# Redesigning a minibinder for a Chondromyces STAS/SEC14 domain-containing protein

The target was a STAS/SEC14 domain-containing protein from Chondromyces.

Target sequence: MSTAAAARPSSTTSSHRIDEGANDVHIGRHRVWRQPSDVVHLVIDGDISAQEILLIFEQYRLAAREHGYVLVIADASGLGTVSADARRALGGGSSIPMRGTVIHSTSFHARIIARLVAGVMSLFTPTDDHPVVFLPGEAEANAWINARRVSLSAVA

Starting binder sequence: MDEIERIKRRIFKIIKKIFEDFLEEFEEVLKRAKDDDDDDDDDDDDEEDFEFLKTLKEMAKAVIPAIEWVRDVLEMIERLLRRRRR

The two are predicted to dock like this:
Amino acid sequence: MSTAAAARPSSTTSSHRIDEGANDVHIGRHRVWRQPSDVVHLVIDGDISAQEILLIFEQYRLAAREHGYVLVIADASGLGTVSADARRALGGGSSIPMRGTVIHSTSFHARIIARLVAGVMSLFTPTDDHPVVFLPGEAEANAWINARRVSLSAVA
Amino acid sequence: MDEIERIKRRIFKIIKKIFEDFLEEFEEVLKRAKDDDDDDDDDDDDEEDFEFLKTLKEMAKAVIPAIEWVRDVLEMIERLLRRRRR
């Protein structure tokens, strides 16, 4: 607070009381955390707005800044709709070095939506180094993510 | 136009994968209907019909988002093409 209080016309900066590496961030009804710090976990609960997409992308960027890449594991069992504005916001993720995404606990409806989301994020990306997979449960998803992390470490 | 052609190819891949997902789900529904006809011809028919209907409803819920998504992508491409004319 001391550095922010001297220059601010308003209290925007707002102290971030979340310590660095905070594990649990709530974005609307959705939960987001990093564990390990190169893997972003998502638990989706309901509809996703454009602002929520952008805030989730900031979590991806934090991991990517530290590691040069980010991996994502998402529980999409609660996925609702992705608004038209949210669909348009997905283009902002094209510069994020995502190198693997696993989605689990999906209905067919959620799988279609998640595949469309992944597809749009890839439209403007210069590389094809982002596998996206659907697995039935958390154990399989964690195993896939761990294998992907090992593969990425070996290549560096 | 290399960027535009790359985007066109990626859009086709996305649409193709979506249709493949629908076809796979249809095949699974048909496979379940055939397997259920073999041994269980009693009260289980009502439960199978309910699960079949539930599966079709899940597939139907995906159609509107898929159409809306294609429209949004085409609008993004249209905006890209308009910028190139300037």
């Amino acid at each position: 607070m001391s550095t922010a209080a001297a220059a601010r016309p308003s209290s925007t900066t707002s102290s971030h009381r979340i310590d660095e590496g905070a594990n649990d961030v709530h974005i609307g009804r959705h939960r987001v955390w990093r564990q390990p710090s190169d893997v972003v976990h998502l638990v989706i609960d309901g509809d996703i707005s454009a602002q929520e997409i952008l805030l989730i992308f900031e979590q991806y960027r934090l991991a990517a800044r530290e590691h040069g890449y980010v991996l994502v594991i998402a529980d999409a069992s609660g996925l609702g709709t992705v608004s038209a504005d949210a669909r348009r916001a997905l283009g902002g993720g094209s510069s994020i070095p995502m190198r693997g995404t696993v989605i689990h606990s999906t209905s067919f409806h959620a799988r279609i939506i998640a595949r469309l989301v992944a597809g749009v994020m890839s439209l403007f990306t210069p590389t094809d180094d982002h596998p996206v997979v659907f697995l039935p449960g958390e154990a399989e998803a964690n195993a896939w993510i761990n294998a992907r992390r090992v593969s990425l470490s070996a290549v560096a | 136009m290399d960027e535009i052609e790359r985007i066109k190819r990626r859009i086709f891949k996305i649409i193709k994968k979506i249709f493949e997902d629908f076809l796979e789900e249809f095949e699974e529904v048909l496979k379940r209907a055939k397997d259920d006809d073999d041994d269980d011809d009693d009260d289980d028919d009502d439960e199978e019909d309910f699960e079949f209907l539930k599966t079709l409803k899940e597939m139907a819920k995906a159609v509107i988002p898929a159409i809306e998504w294609v429209r949004d992508v085409l609008e993004m491409i249209e905006r890209l093409l308009r910028r190139r004319r300037r």

All the structures and binding outcomes here were predicted by computer, and none was measured.

## Step 1: E25H and A62Y

The binder's E25, on helix 1, rested against target F108, while A62, on helix 2, touched target F108 and I112. They became histidine and tyrosine.

Computed binding fell sharply, and the starting design remained the parent, the best design so far and the base for the next step. The variant could not be placed reliably on the target. Tyrosine may have been too large for alanine's spot, though E25H could also have contributed.

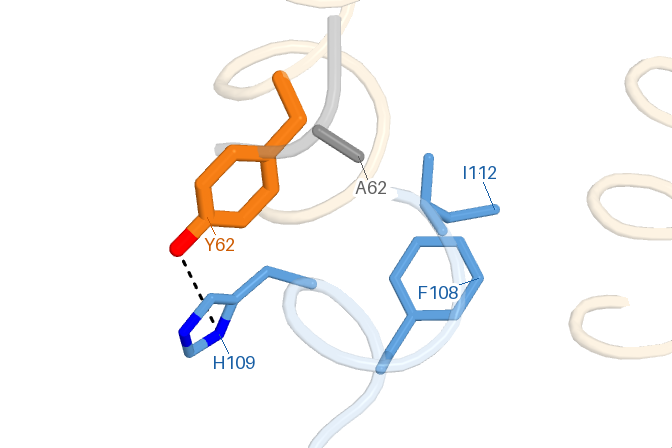
A62Y beside target F108, H109 and I112, with the old side chain in gray, the new one in orange and target residues in blue. The close-ups each come from a single predicted structure, whose polar contacts are dashed; the text goes by what most predictions agree on, which may be fewer bonds.

## Step 2: E58Q and E68F

Two acidic residues on binder helix 2 were replaced. E58 had hydrogen-bonded to target S107 and the backbone of H109, and E68 had formed a salt bridge with target R87.

This variant ranked lower and was dropped. Its binding mode was uncertain, but phenylalanine cannot form a salt bridge, so losing a negative charge beside R87 is one plausible cost.

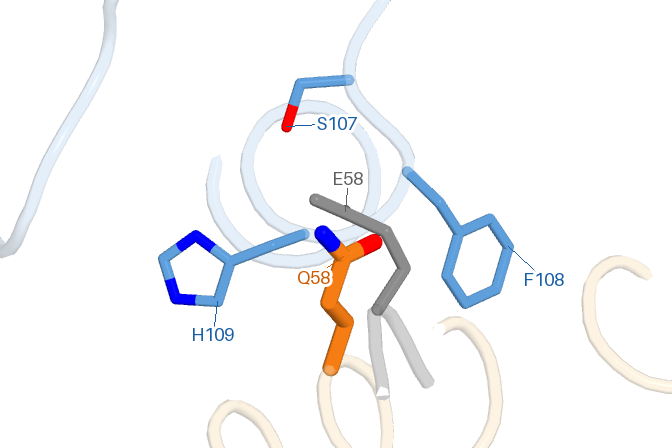
E58Q with target S107, F108 and H109.

## Step 3: F22W, E24D, E58Q and E68Q

Binder F22, which lay against target F108 and I112, grew to tryptophan, and E24, which had no lasting contact, shortened to aspartate. Glutamine replaced both E58, near target S107, and E68, the partner of target R87.

The result ranked far below the parent, with no dependable structure of the complex. The larger ring may have crowded a hydrophobic patch, but its effect cannot be separated from the lost charges.

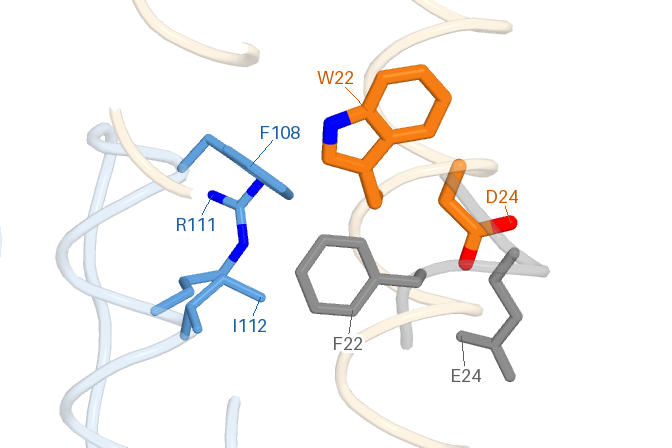
F22W and E24D with target F108, R111 and I112.

## Step 4: E25F, E58Q, D72N and V73F

Phenylalanine replaced binder E25, which touched target F108, and V73, which touched target L123. E58Q appeared again, and D72N neutralized the binder's other salt bridge partner for target R87.

Computed binding dropped steeply, so the parent stayed. The prediction settled on no clear arrangement. Added bulk at separate points could have held the helices off the target, and attraction to R87 probably weakened too.

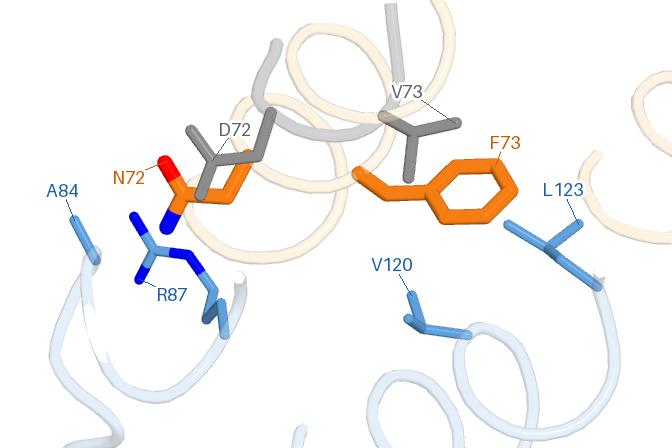
V73F and D72N, overlaid on the parent's pose, with target A84, R87, V120 and L123.

## Step 5: I14T, D42G, E58K and L80H

Binder I14, lying against target G119 and L123, became the smaller threonine. E58, the hydrogen-bond partner of target S107 and H109, reversed its charge. Neither D42 in the binder's loop nor L80 on helix 2 had a consistent contact.

Computed binding went up, and all four substitutions entered the new parent. T14 only grazed target R115, L116 and G119, while G42 and K58 held no steady contact. H80 now leaned on target F124. Elsewhere, binder R6 reached target P126 and binder M76 reached target V120. This added packing may explain the gain, though no single substitution can claim it. The E58 hydrogen bonds were evidently dispensable here.

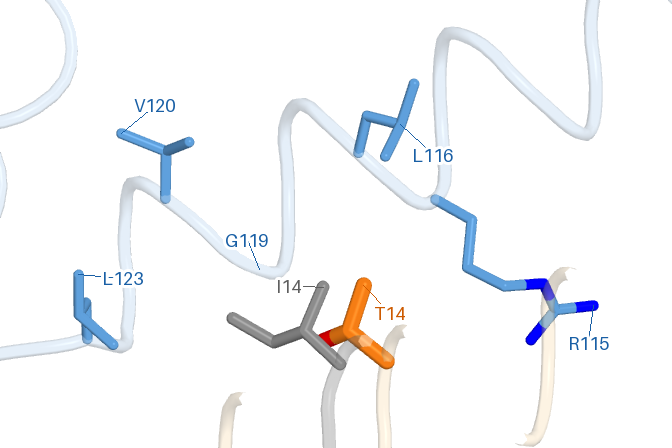
I14T among target R115, L116, G119, V120 and L123.

## Step 6: I18V and P65I

Binder I18, which touched target I112, R115 and L116, was trimmed by one carbon. P65, within helix 2 and against target I113, became isoleucine.

The pair ranked higher and was carried forward. V18 kept its contact with L116, and I65 sat against target H109. These contacts do not readily explain the improvement. Proline lacks the backbone NH used in helical hydrogen bonding, so replacing it may have steadied helix 2, although V18 could also have eased the fit.

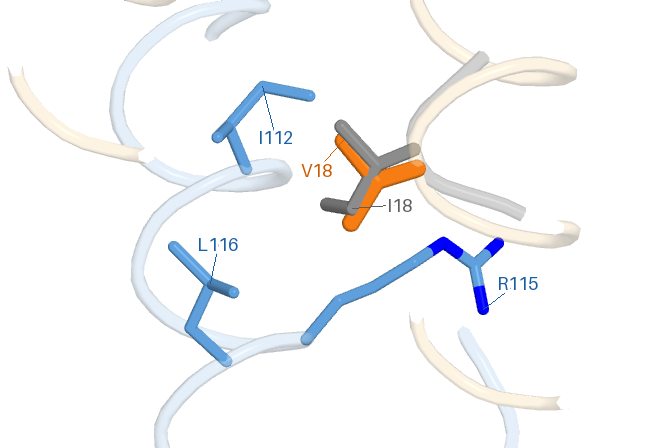
I18V with target I112, R115 and L116.

## Step 7: I7V, W69D and I77L

Binder W69 spread across target V82, R87, L90, L116, V117 and V120. It became aspartate, alongside conservative substitutions at I7 and I77, both of which touched target L123 and F124.

Computed binding plunged, and the variant, which had no trustworthy placement, was discarded. W69D is the likeliest cause, since it would put a small, charged group on a mostly hydrophobic surface that a broad ring had covered.

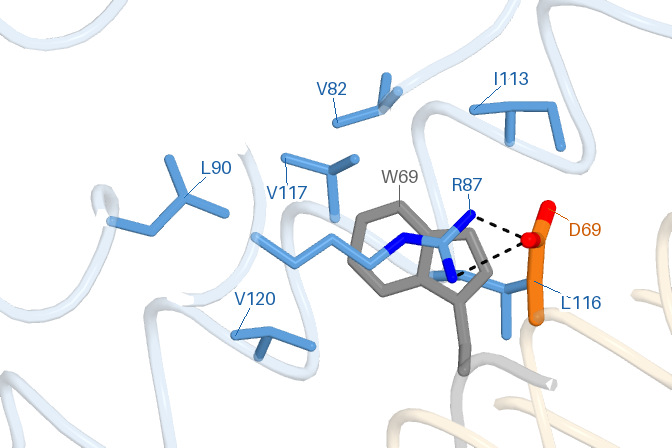
W69D with target V82, R87, L90, I113, L116, V117 and V120.

## Step 8: K17R, D21N, A66L and R79V

Binder D21 formed a salt bridge with target R115 and also touched R111 and I112. Binder K17 lay against R115 despite their like charges. On helix 2, A66 brushed target L116 and R79 sat near target R88.

With all four replaced, the design ranked far lower and was set aside. Its contacts could not be read reliably. D21N would remove the charge that offset two neighboring positive side chains, and leucine may not have fitted at position 66.

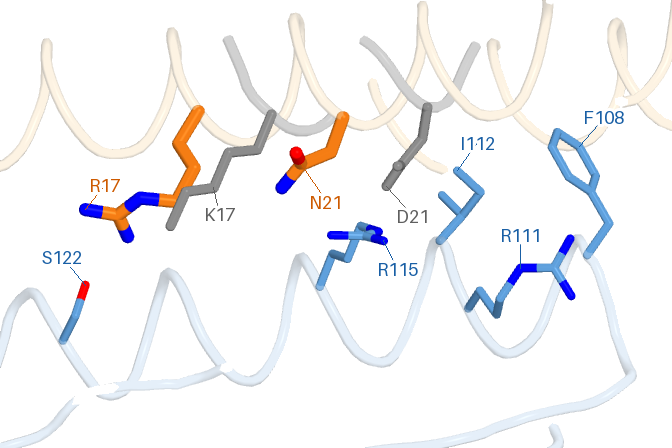
D21N and K17R with target F108, R111, I112, R115 and S122.

## Step 9: R9E, R10Y, T14F and E68Q

Binder R10 hydrogen-bonded to the target backbone at S122, L123, T125 and T127 and formed a salt bridge with D128. Binder T14 rested on target G119. Both became aromatic, while R9, without a regular partner, reversed charge and E68 lost the charge that paired with target R87.

Computed binding went down heavily, leaving the parent in place. No clear complex emerged. Tyrosine cannot reproduce arginine's fan of hydrogen-bond donors, and phenylalanine may have been too bulky opposite G119.

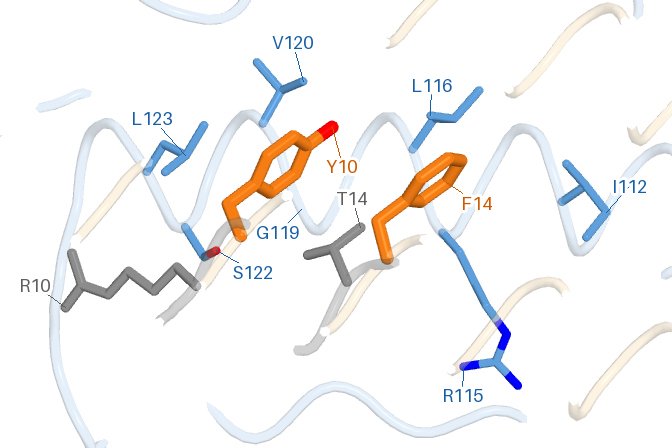
R10Y and T14F with target residues including L116, G119, S122 and L123.

## Step 10: F22I and E68W

Isoleucine replaced binder F22, the ring against target F108 and I112, and tryptophan replaced E68, opposite target R87.

The variant ranked much lower and was not kept. Its position on the target was unresolved, so lost aromatic packing and the lost salt bridge both remain possible causes. As in step 3, F22 and E68 changed together.

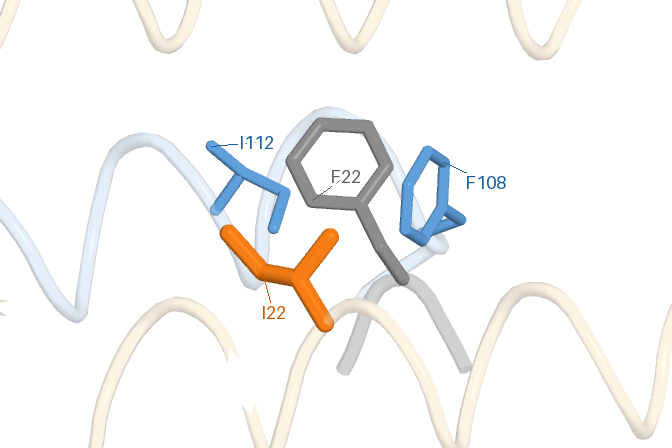
F22I, superimposed on the parent's pose, with target F108 and I112.

## Step 11: E25G, A62H and V73A

Binder E25 and A62 both touched target F108, and they became glycine and histidine. V73, by now only skimming target V120 and L123, shrank to alanine.

This design ranked higher and became the parent. H62 nestled against target F108, H109 and I112 and hydrogen-bonded to H109. G25 made only glancing contact with F108, as did A73 with V120 and L123. Binder R9 gained a salt bridge to target D128, while binder I7 and D21 stopped packing against target L123 and R115, respectively.

Histidine's compact, polar ring plausibly suited this patch. Tyrosine had fared differently in step 1, perhaps because it is larger, or because it came with histidine rather than glycine at position 25.

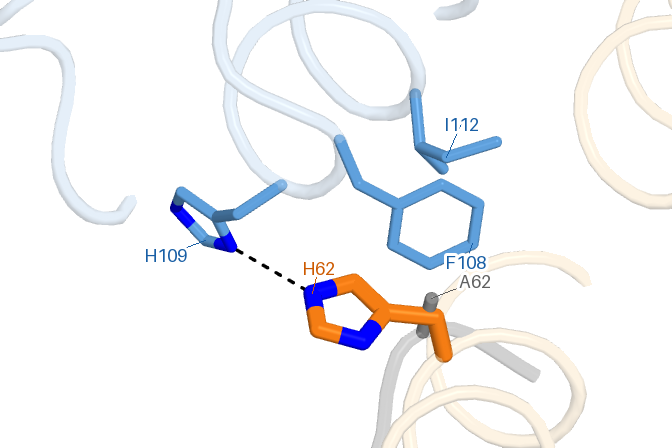
A62H with target F108, H109 and I112.

## Step 12: R10K, M59Q and D72N

Lysine replaced binder R10, which engaged the target stretch from S122 to D128. Binder M59, against target F108, became glutamine, and D72, paired with target R87, became asparagine.

Computed binding fell a long way, and the parent was retained. The model offered no convincing geometry, but each substitution had a possible cost: lysine lacks arginine's flat, multi-donor head, glutamine is more polar than methionine, and asparagine has no charge.

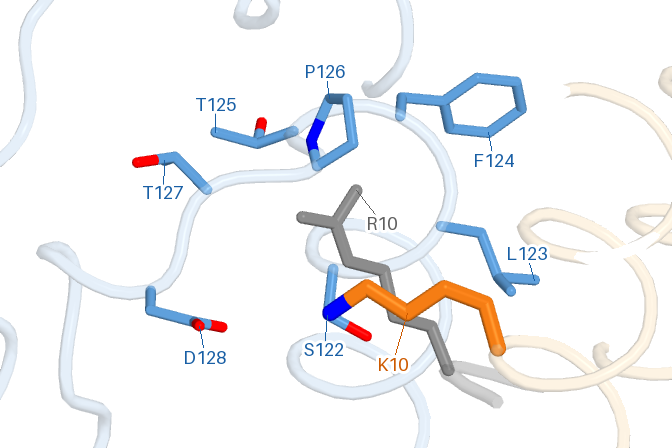
R10K with the target segment from S122 to D128.

## Step 13: T14Y, D21T and G25S

These substitutions ran along binder helix 1. T14 sat on target G119, D21 touched target R111 and I112 while pairing with R115, and G25 lightly met target F108.

The design ranked far lower and was abandoned, with its placement in doubt. Target G119 has no side chain and lets a helix approach closely, which tyrosine may have prevented. Losing the R115 salt bridge could have mattered as much.

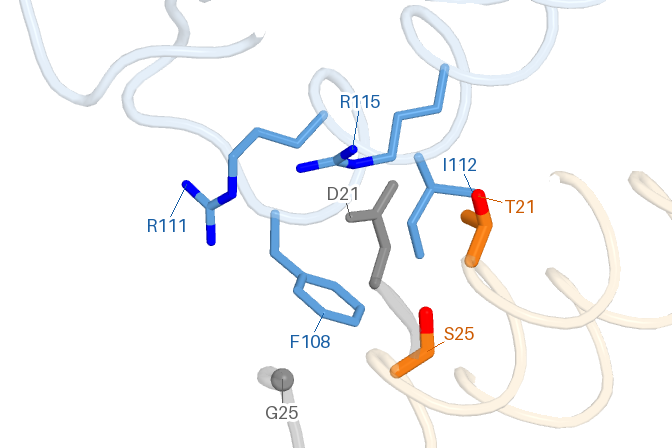
D21T and G25S with target F108, R111, I112 and R115.

## Step 14: R6Q, R10L and K17R

Binder R6 had touched target P126, R10 had bonded to the surrounding target backbone and D128, and K17 had rested on target R115.

Replacing them sent computed binding far down, and the parent stood. There were no reliable new contacts to inspect. A leucine side chain offers neither hydrogen bonds nor charge, making R10L the leading suspect, in line with steps 9 and 12.

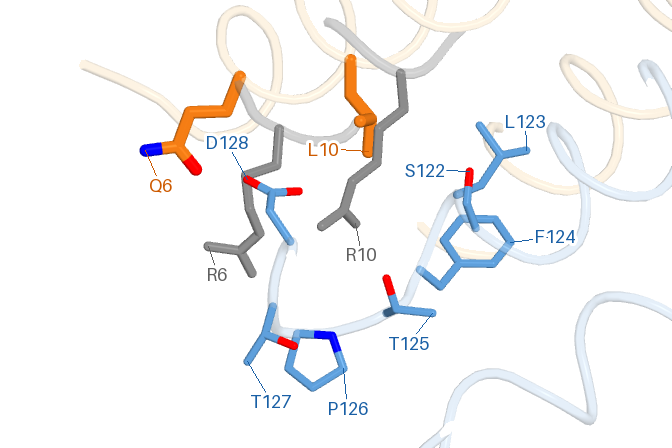
R10L and R6Q, laid over the parent's pose, with target S122 through D128.

## Step 15: M59V and D72E

Binder M59, against target F108, became the shorter, branched valine. D72, paired with target R87, kept its charge but lengthened by one carbon.

The variant ranked far beneath the parent and was dropped. With no secure model of the complex, the reason is unclear. Valine may have fallen short of F108, or the salt bridge may depend on aspartate's length.

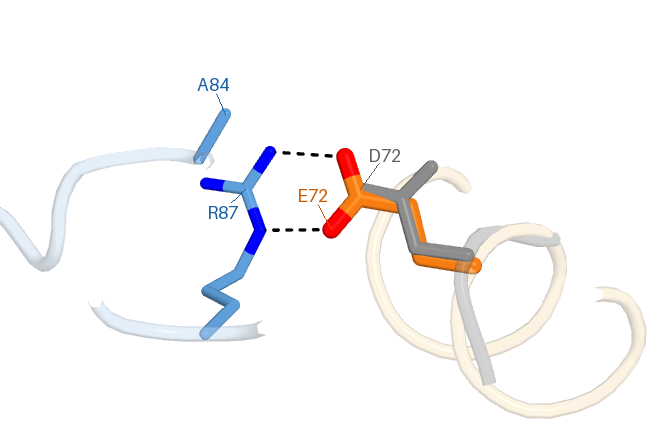
D72E with target A84 and R87.

## Step 16: R9M and W69F

Methionine replaced binder R9, a salt bridge partner of target D128. W69, covering target V82, R87, L90, L116, V117 and V120, became the smaller aromatic phenylalanine.

Computed binding went down, and neither substitution was kept. M9 found no stable partner. F69 held much of the old patch and reached target I113, but lost L90 and V120. Binder R10 also lost hydrogen bonds to target T125 and the L123 backbone, although binder D21 and A66 gained packing on target R115 and L116, respectively. Reduced coverage and a looser hold on the target loop probably outweighed those gains.

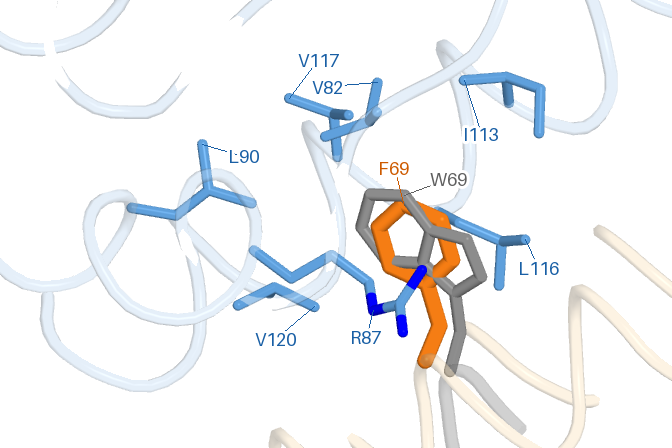
W69F with target V82, R87, L90, I113, L116, V117 and V120.

## Step 17: M59P and I65V

On binder helix 2, proline replaced M59, which lay against target F108, and valine replaced I65, which by now just brushed target I113.

Computed binding declined steeply, so the parent was unchanged. The variant had no well-defined position on the target. Proline probably disturbed the helix as well as removing methionine's reach toward F108.

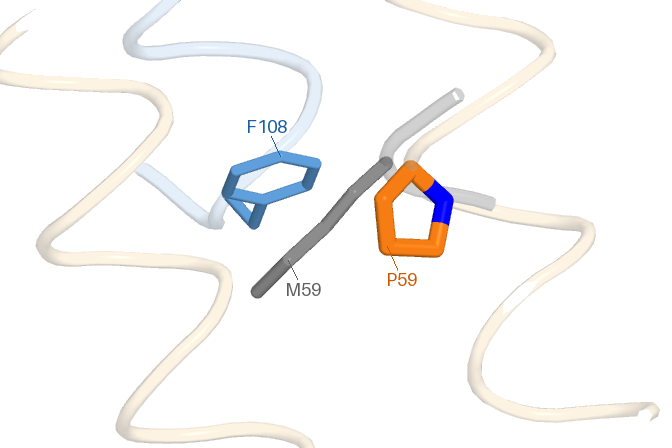
M59P with target F108.

## The resulting design

The best design came from step 11 and ranked far higher than the start, with a confidently predicted interface. It carried I14T, I18V, E25G, D42G, E58K, A62H, P65I, V73A and L80H.

Final binder sequence: MDEIERIKRRIFKTIKKVFEDFLEGFEEVLKRAKDDDDDDDGDDDDEEDFEFLKTLKKMAKHVIIAIEWVRDALEMIERHLRRRRR

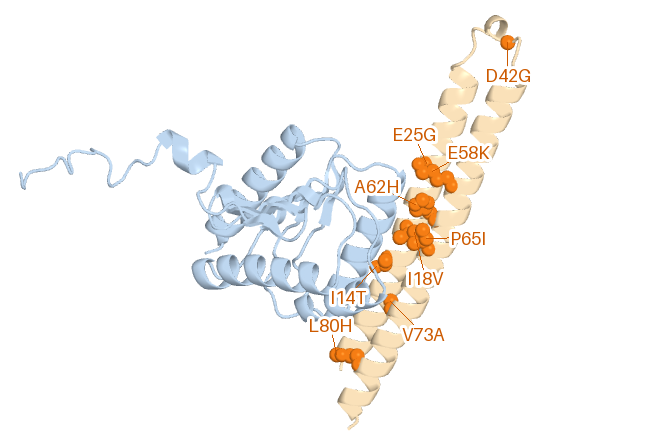
The whole final complex, with the target in pale blue, the binder in pale orange and side chains that differ from the start as orange spheres.

## What this target wants from a binder

Every step changed several residues, so preferences at single positions are inferences. The predictions favored two anchors on the binder: arginine at 10, bonding to the target backbone around T125 and to D128, and tryptophan at 69, covering the hydrophobic patch around target L90, L116 and V120.

Around target F108 and I112, they favored binder F22, the flexible, nonpolar M59, and H62, which also hydrogen-bonded to target H109. Target V120, L123 and F124 were covered by binder I7, I11, M76, I77 and H80, a mostly hydrophobic set. Complementary charges completed the interface, with binder D21 facing target R115, D72 facing R87 and R9 facing D128. Binder E68 is also worth keeping, since every variant that replaced it ranked lower, although its salt bridge was not among the final contacts.

The predictions also favored small or modest side chains at binder positions 14, 18, 25 and 73. They disfavored designs that put aromatic rings at 14, 25 or 73, neutralized the acids facing target arginines, replaced R10, shrank W69 or introduced proline into helix 2.